User: An aspartate on a target helix faces an arginine and a lysine from the antibody, with glutamates nearby. The target is a glutaredoxin from Dethiobacter alkaliphilus, and the binder is an antibody Fv, numbered sequentially along each chain.

Target: MQDVELYTTHSCTYCLRVKEFLSERRVDFVEYNVEDDEEARERMVDLSSHTTVPTIVVGDEVVVGFDPKRLAKLLPGKRP

Starting Fv: VH: EVQLVESGGGLVQPGGSLRLSCAASGYTSSRYEANWVRQAPGKGLEWMGWISTIGNKTIYADSVKGRFTFSLDTSKSTAYLQMNSLRAEDTAVYYCARRFTYEPPGYWGQGTLVTVSS VL: DIQMTQSPSSLSASVGDRVTITCKASQNIGKSLAWYQQKPGKAPKALIYSASNLQSGVPYRFSGSGSGTDFTLTISSLQPEDFATYYCQQRYSFPKTFGQGTKVEIK

The two are predicted to dock like this:
Amino acid sequence: MQDVELYTTHSCTYCLRVKEFLSERRVDFVEYNVEDDEEARERMVDLSSHTTVPTIVVGDEVVVGFDPKRLAKLLPGKRP
Amino acid sequence: EVQLVESGGGLVQPGGSLRLSCAASGYTSSRYEANWVRQAPGKGLEWMGWISTIGNKTIYADSVKGRFTFSLDTSKSTAYLQMNSLRAEDTAVYYCARRFTYEPPGYWGQGTLVTVSS
Amino acid sequence: DIQMTQSPSSLSASVGDRVTITCKASQNIGKSLAWYQQKPGKAPKALIYSASNLQSGVPYRFSGSGSGTDFTLTISSLQPEDFATYYCQQRYSFPKTFGQGTKVEIK
Repeated sequence: MQDVELYTTHSCTYCLRVKEFLSERRVDFVEYNVEDDEEARERMVDLSSHTTVPTIVVGDEVVVGFDPKRLAKLLPGKRP
Repeated sequence: EVQLVESGGGLVQPGGSLRLSCAASGYTSSRYEANWVRQAPGKGLEWMGWISTIGNKTIYADSVKGRFTFSLDTSKSTAYLQMNSLRAEDTAVYYCARRFTYEPPGYWGQGTLVTVSS
Repeated sequence: DIQMTQSPSSLSASVGDRVTITCKASQNIGKSLAWYQQKPGKAPKALIYSASNLQSGVPYRFSGSGSGTDFTLTISSLQPEDFATYYCQQRYSFPKTFGQGTKVEIK
């Protein structure tokens, strides 16, 4: 089972859209709020090279921003 | 125990090339990244750039952009620094420093000396 | 690029003294700051991450504080092995720049 990590802030509209996308597909994930967790923020920057949320990690793949086409490719067999 | 070992330093003429290696042991993650940092004799630390297996990303400091190339060989847990068009001001001890995912930063190799001189 | 300025550039101190080194960032970096110790002929050693968190194996006499733009490394009671050069590094964004260093010398 691939681990899925989601990096967010408190007031992030696109992060909500990612959560909806993952919930519709019954994908479990660990959420890190980068406003509350400095080590998670630094890790997000080192994983993505960006400071932008949402950032989603699926195994060794990183998706910056809400990109449902790429998320669907990385999560095959997960359908709403 | 995680260890980082740099190698490949030496004496080279201006305009020459060298390839440095940074081998890691004692860590078994598929996620590798390396920061390259140099220190000229008697001077401070200069961050030169970064490479990561995630997305095949690299970032270069302006001082080395276009002359230096970073690469990784994950099968050997080794990062490489290809240095071309070397100048006297590139004389320094070259370190690799790594942050392994989910760990604090702070892994450094012992450094390898590059001397660029006629 | 985020510039990091350390103060002082050097200082002389005696064993047992309280030593304070400061680091100032050119913009807000939150708590994304690390401190390193380097002894002559040796690689840097990590002391502090995320501004105030002590690396494993680092003596408790070392502490870090600050957020935003102003940061401090404190050695509460200087020991003979603490005479070294200390560097801060911002880890907020690339390029992850270093301060110029602070040399702590025996008085």

How do they meet?

Expert: All structures and binding effects here are predictions, with no binder made or tested. The aspartate is target D46, which forms salt bridges with heavy R99, light R91 and light K96. Its helix also presents E38, E39, R41, E42, R43 and L47. Heavy CDR2 reaches toward target S49 and D60, while heavy Y102 meets target E5 on a strand.

User: What does light F94L do in the first round?

Expert: Predicted affinity is about the same, so the starting design remains the incumbent. The CDR3 phenylalanine rests against target V45 and S49, whereas leucine only grazes D46. The ring appears dispensable.

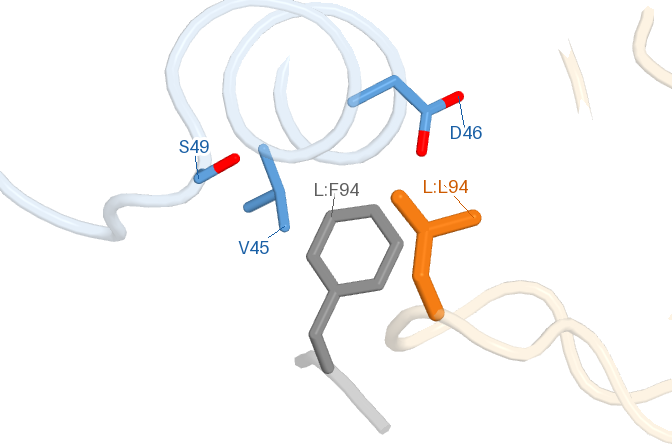
Light F94L near target V45, D46 and S49, with the old side chain gray, the new one orange and target residues blue. In every panel, a dashed line is a polar contact in that particular model; the description keeps to bonds found in a majority of the models.

User: And heavy R99W/light S32N?

Expert: The pair is computed to be very unfavorable and is dropped. The variant cannot be placed reliably, so its contacts are unknown. Tryptophan cannot reproduce heavy R99's salt bridge with target D46, and asparagine may disturb light S32's hydrogen bonding to target E38. Either could be responsible.

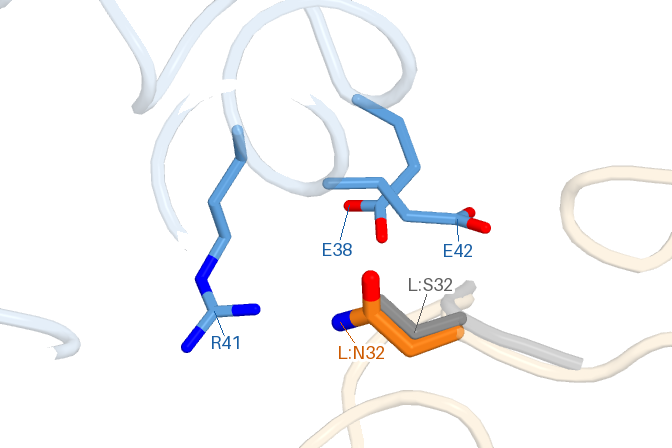
Light S32N laid onto the earlier pose, near target E38, R41 and E42.

User: How about heavy S52N/heavy I54V/light K96Q?

Expert: The modelled interaction gets weaker, and the incumbent stays. In heavy CDR2, N52 gains hydrogen bonds to the backbone of target D46 and L47, and V54 extends its contact to target E61 and V62. But light Q96 offers D46 a hydrogen bond in place of a salt bridge, and acidic heavy E33 now sits close to that aspartate. Poorer charge balance may outweigh the gains.

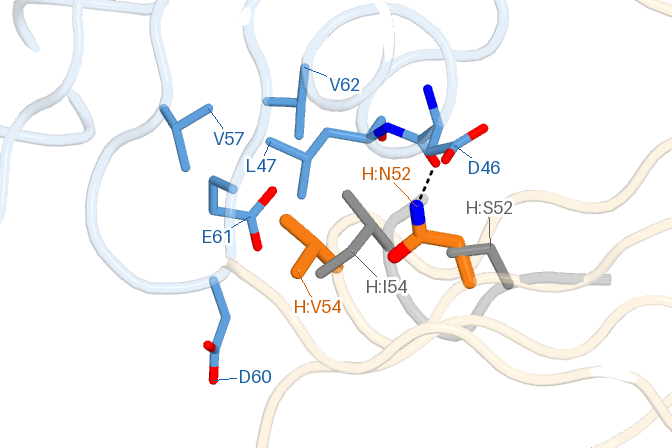
Heavy I54V and S52N near target D46, L47, D60 and V62.

User: What about heavy S52R/heavy I54T/light R91G?

Expert: Predicted affinity is far lower, so none is kept. No dependable binding arrangement emerges. Glycine removes light R91's salt bridges with target E42 and D46, heavy R52 adds bulk, and heavy T54 is more polar beside target L47. Their effects cannot be separated.

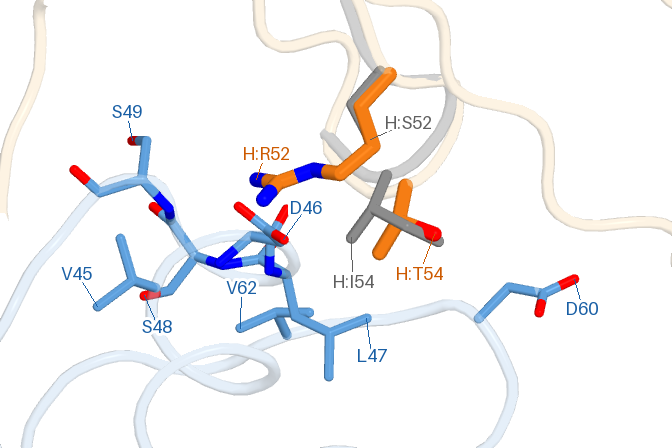
Heavy I54T and S52R laid onto the earlier pose, near target D46, L47 and D60.

User: And heavy I54V by itself?

Expert: It is computed to be favorable, and this becomes the incumbent. Isoleucine touches target L47 and D60, while valine keeps just L47. The contacts do not explain the gain, though a smaller hydrophobic side chain may settle more easily here.

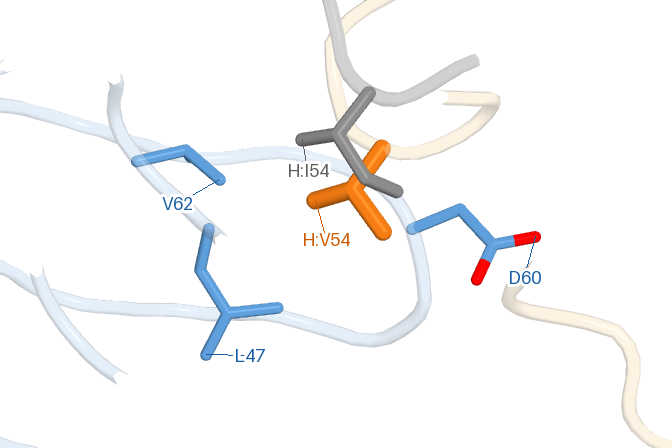
Heavy I54V near target L47, D60 and V62.

User: What happens with heavy Y102F/light F94Y?

Expert: The modelled interaction gets much weaker, and both are discarded. The complex is too uncertain to read. Heavy position 102 loses the hydroxyl that can hydrogen bond to target E5, while light position 94 gains one near target V45. Either change could matter.

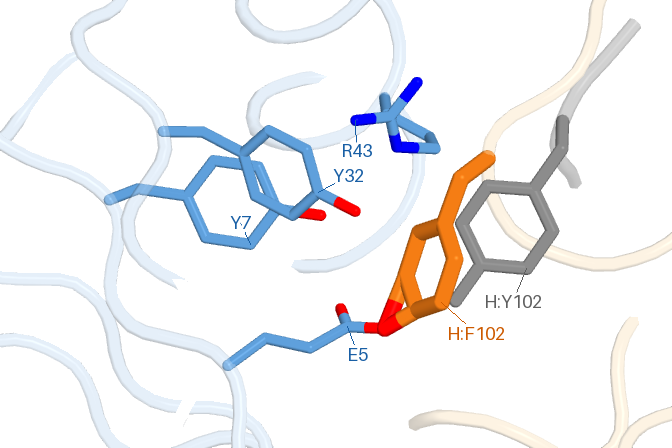
Heavy Y102F near target E5, Y7, Y32 and R43.

User: How does heavy S52N/light G30S/light K96Q fare?

Expert: Predicted affinity is much lower, leaving the incumbent in place. Heavy N52 hydrogen bonds to the backbone of target D46, and light S30 to target E38. Yet the light K96 salt bridge is again lost, with heavy E33 approaching D46. The repetition suggests that this aspartate prefers lysine to neutral glutamine, although K96Q is not isolated.

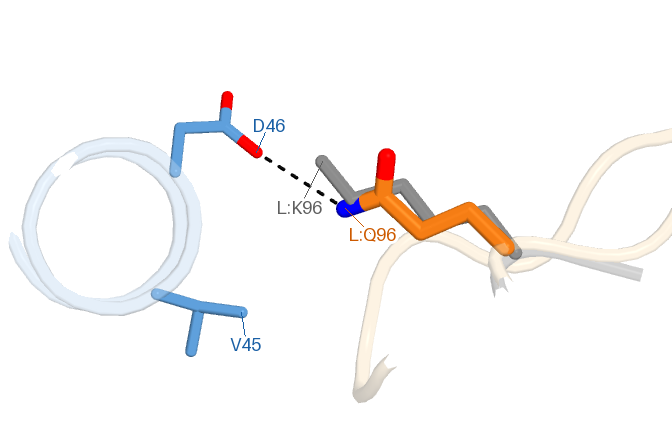
Light K96Q near target V45 and D46.

User: And heavy T101V/light S50G?

Expert: This combination is computed to be unfavorable and is set aside. Heavy T101 brushes target R43, and light S50, in CDR2, lies against target E38. Neither replacement keeps a steady contact, so lost coverage of the helix is a plausible cause.

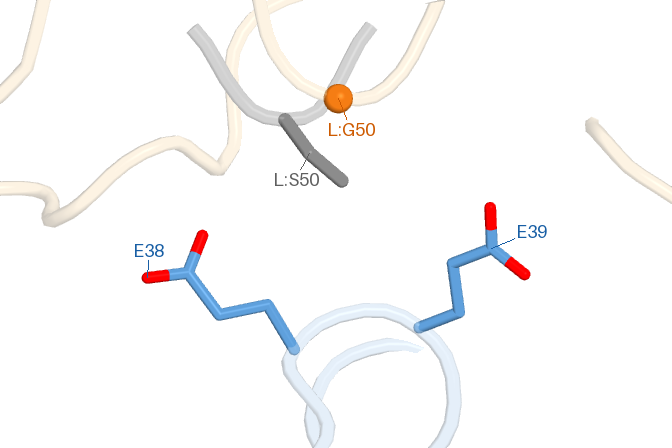
Light S50G near target E38 and E39.

User: What does heavy E33V/heavy S52N/light F94V give?

Expert: The modelled interaction gets stronger, and the incumbent takes all three mutations. Heavy V33, in CDR1, rests against target D46, where glutamate makes no steady contact. Heavy N52 turns serine's faint touch into a hydrogen bond to the D46 backbone. Light V94 only skims target S49, which heavy K57 and I59 now cover. Removing an acid near D46 while keeping light K96 may explain why N52 fares better in this company, but no mutation earns sole credit.

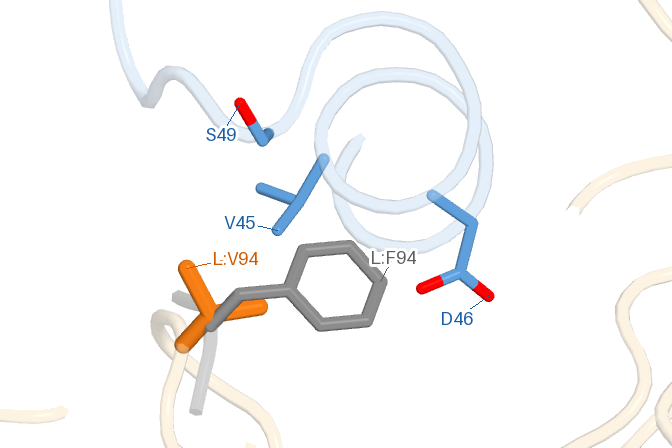
Light F94V near target V45, D46 and S49.

User: What about heavy N52S/R99N/Y102E?

Expert: Far lower affinity is predicted, so the incumbent holds. Heavy S52 gives up the backbone hydrogen bond to target D46, and heavy N99 reduces a salt bridge with D46 to a hydrogen bond. Heavy E102 loses tyrosine's contacts with target E5 and R43, and its charge probably suits E5 poorly.

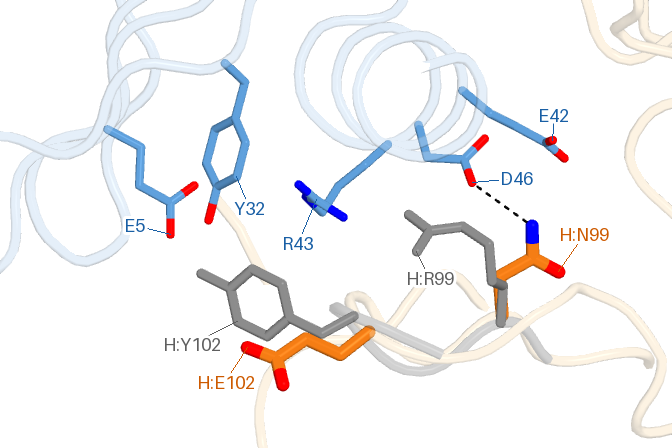
Heavy R99N and Y102E near target E5, E42, R43 and D46.

User: And heavy G55Y/heavy P105S/light Y92H?

Expert: These are computed to be strongly unfavorable and are not adopted. There is no trustworthy model of the complex. In the incumbent, heavy G55 hydrogen bonds to target D60 backbone to backbone, an approach that tyrosine might obstruct. Histidine alters light Y92's fit against target R41, and losing heavy P105 could loosen CDR3.

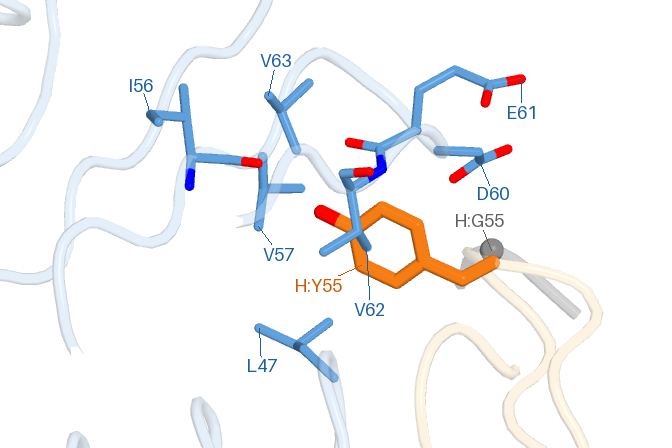
Heavy G55Y laid onto the earlier pose, near target V57, D60, E61 and V62.

User: What does heavy Y102V do alone?

Expert: Predicted affinity is far lower, and tyrosine stays. Its hydroxyl hydrogen bonds to target E5 and its ring lies against target R43, whereas valine holds neither. Heavy R31 also shifts from target G59 and D60 to E5. This CDR3 position seems to need tyrosine's reach and hydroxyl, consistent with the phenylalanine and glutamate variants.

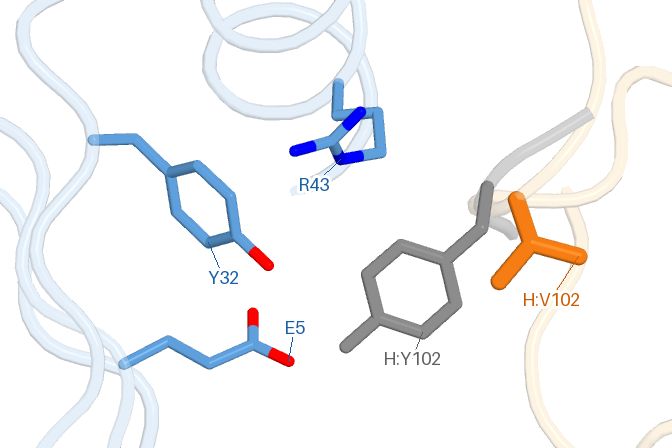
Heavy Y102V near target E5, Y32 and R43.

User: How about heavy N56G/T101L?

Expert: Higher affinity is predicted, making this the new incumbent. Where threonine only brushes target R43, heavy L101 nestles against R43 and L47 and hydrogen bonds to R43 through its backbone. Heavy R99 also gains a salt bridge with target E39. Leucine plausibly reaches a hydrophobic patch that threonine and valine are too short to fill. Heavy position 56 has no steady contact either way, but glycine could help by changing the loop's shape.

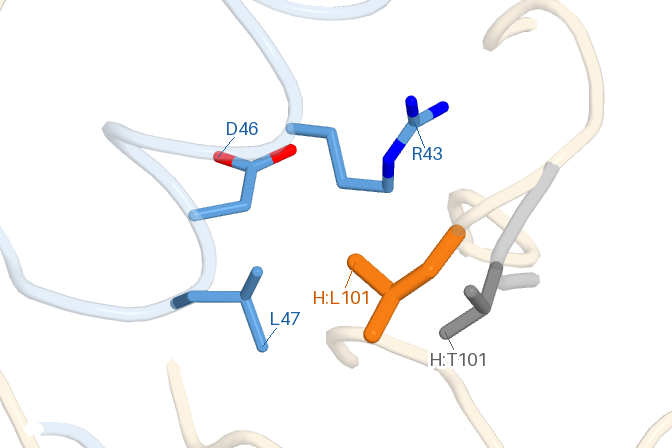
Heavy T101L near target R43, D46 and L47.

User: And heavy V54R/R99H/P104R?

Expert: The modelled interaction gets weaker, so these are left behind. Heavy R54 forms a salt bridge with target E5, and heavy R104 with target E39. Heavy H99, however, has only glancing contact with target E42 and D46, losing arginine's salt bridges and backbone hydrogen bonds. New charges at the edge apparently do not compensate for losses at the center.

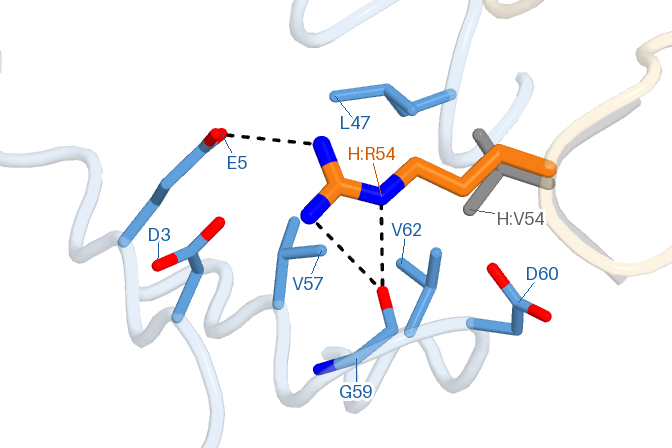
Heavy V54R near target E5, L47, V57, G59 and D60.

User: What comes of heavy R31W/heavy W50N/light R91N?

Expert: The set is computed to be unfavorable, and the incumbent is unchanged. Heavy W31 loses arginine's hold on target G59 and D60. Heavy N50 hydrogen bonds to target D46 but gives up tryptophan's cover of D46 and S49. Light N91 still touches target E42, without the salt bridge. Any of these losses could contribute.

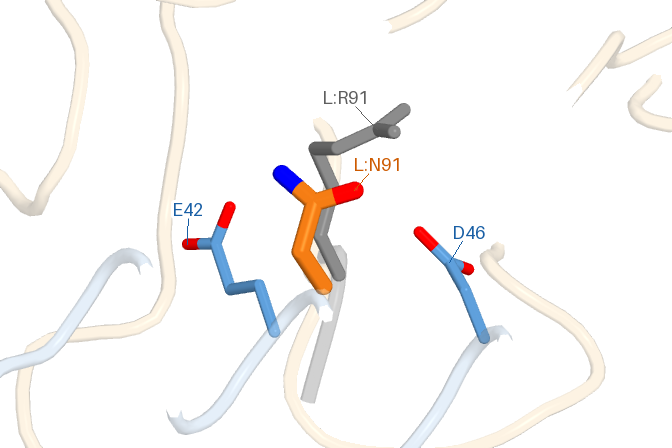
Light R91N near target E42 and D46.

User: And heavy V33T/R99K?

Expert: Predicted affinity is essentially unchanged, so the incumbent is retained. Heavy T33 sits against target D46 much as valine does. Heavy K99 keeps the D46 salt bridge but loses those with target E39 and E42. Since the tryptophan, asparagine and histidine variants all fare worse, albeit with other mutations, a positive charge reaching D46 may be the main requirement.

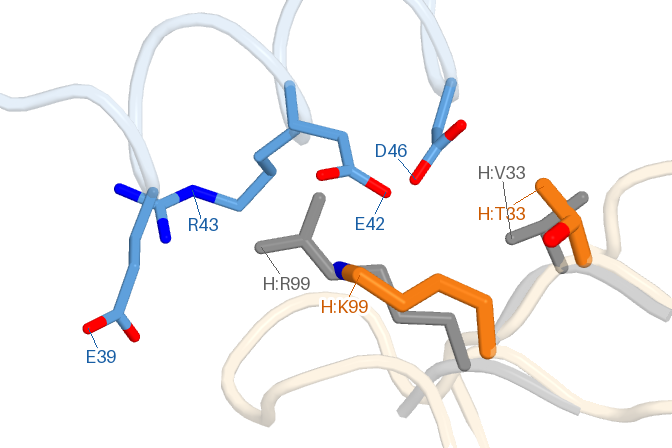
Heavy R99K and V33T near target E39, E42, R43 and D46.

User: Which design is best overall?

Expert: The incumbent from round 13, whose predicted affinity is far higher than the start's, with a confidently modelled interface. It carries heavy E33V/S52N/I54V/N56G/T101L and light F94V.

Final Fv: VH: EVQLVESGGGLVQPGGSLRLSCAASGYTSSRYVANWVRQAPGKGLEWMGWINTVGGKTIYADSVKGRFTFSLDTSKSTAYLQMNSLRAEDTAVYYCARRFLYEPPGYWGQGTLVTVSS VL: DIQMTQSPSSLSASVGDRVTITCKASQNIGKSLAWYQQKPGKAPKALIYSASNLQSGVPYRFSGSGSGTDFTLTISSLQPEDFATYYCQQRYSVPKTFGQGTKVEIK

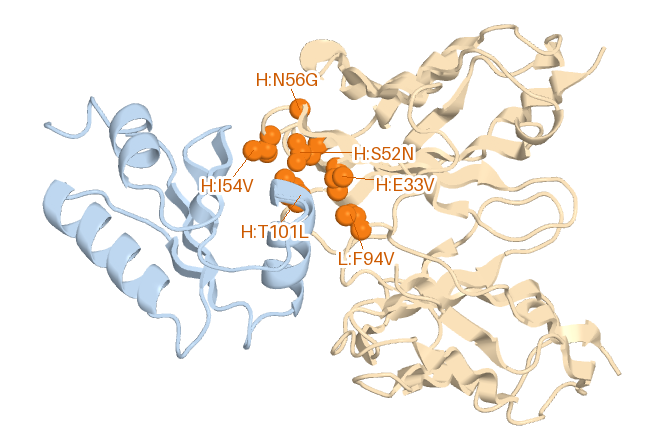
The final complex, with the target pale blue, the binder pale orange and side chains that differ from the start as orange spheres.

User: What does this target want from a binder?

Expert: The predictions favor positive charge around the acidic helix: arginine or lysine at heavy 99 and lysine at light 96 for target D46, and arginine at light 91 for target E42. Beside D46, they favor a small neutral residue at heavy 33, tryptophan at heavy 50 and asparagine at heavy 52 to bond with the backbone. Target L47 suits valine at heavy 54 and leucine at heavy 101, while target E5 and R43 suit tyrosine at heavy 102.

At the edges, the best design keeps heavy R31 and G55 against target D60, light S32 and S50 against target E38, and light Y92 against target R41. Light 94 tolerates smaller hydrophobic residues.

The predictions argue against replacing heavy Y102, neutralizing the partners of target D46, placing an acid beside it, or adding bulk at heavy 55. Only heavy I54V, heavy Y102V and light F94L appear alone, so the other preferences are inferred from combinations and contacts.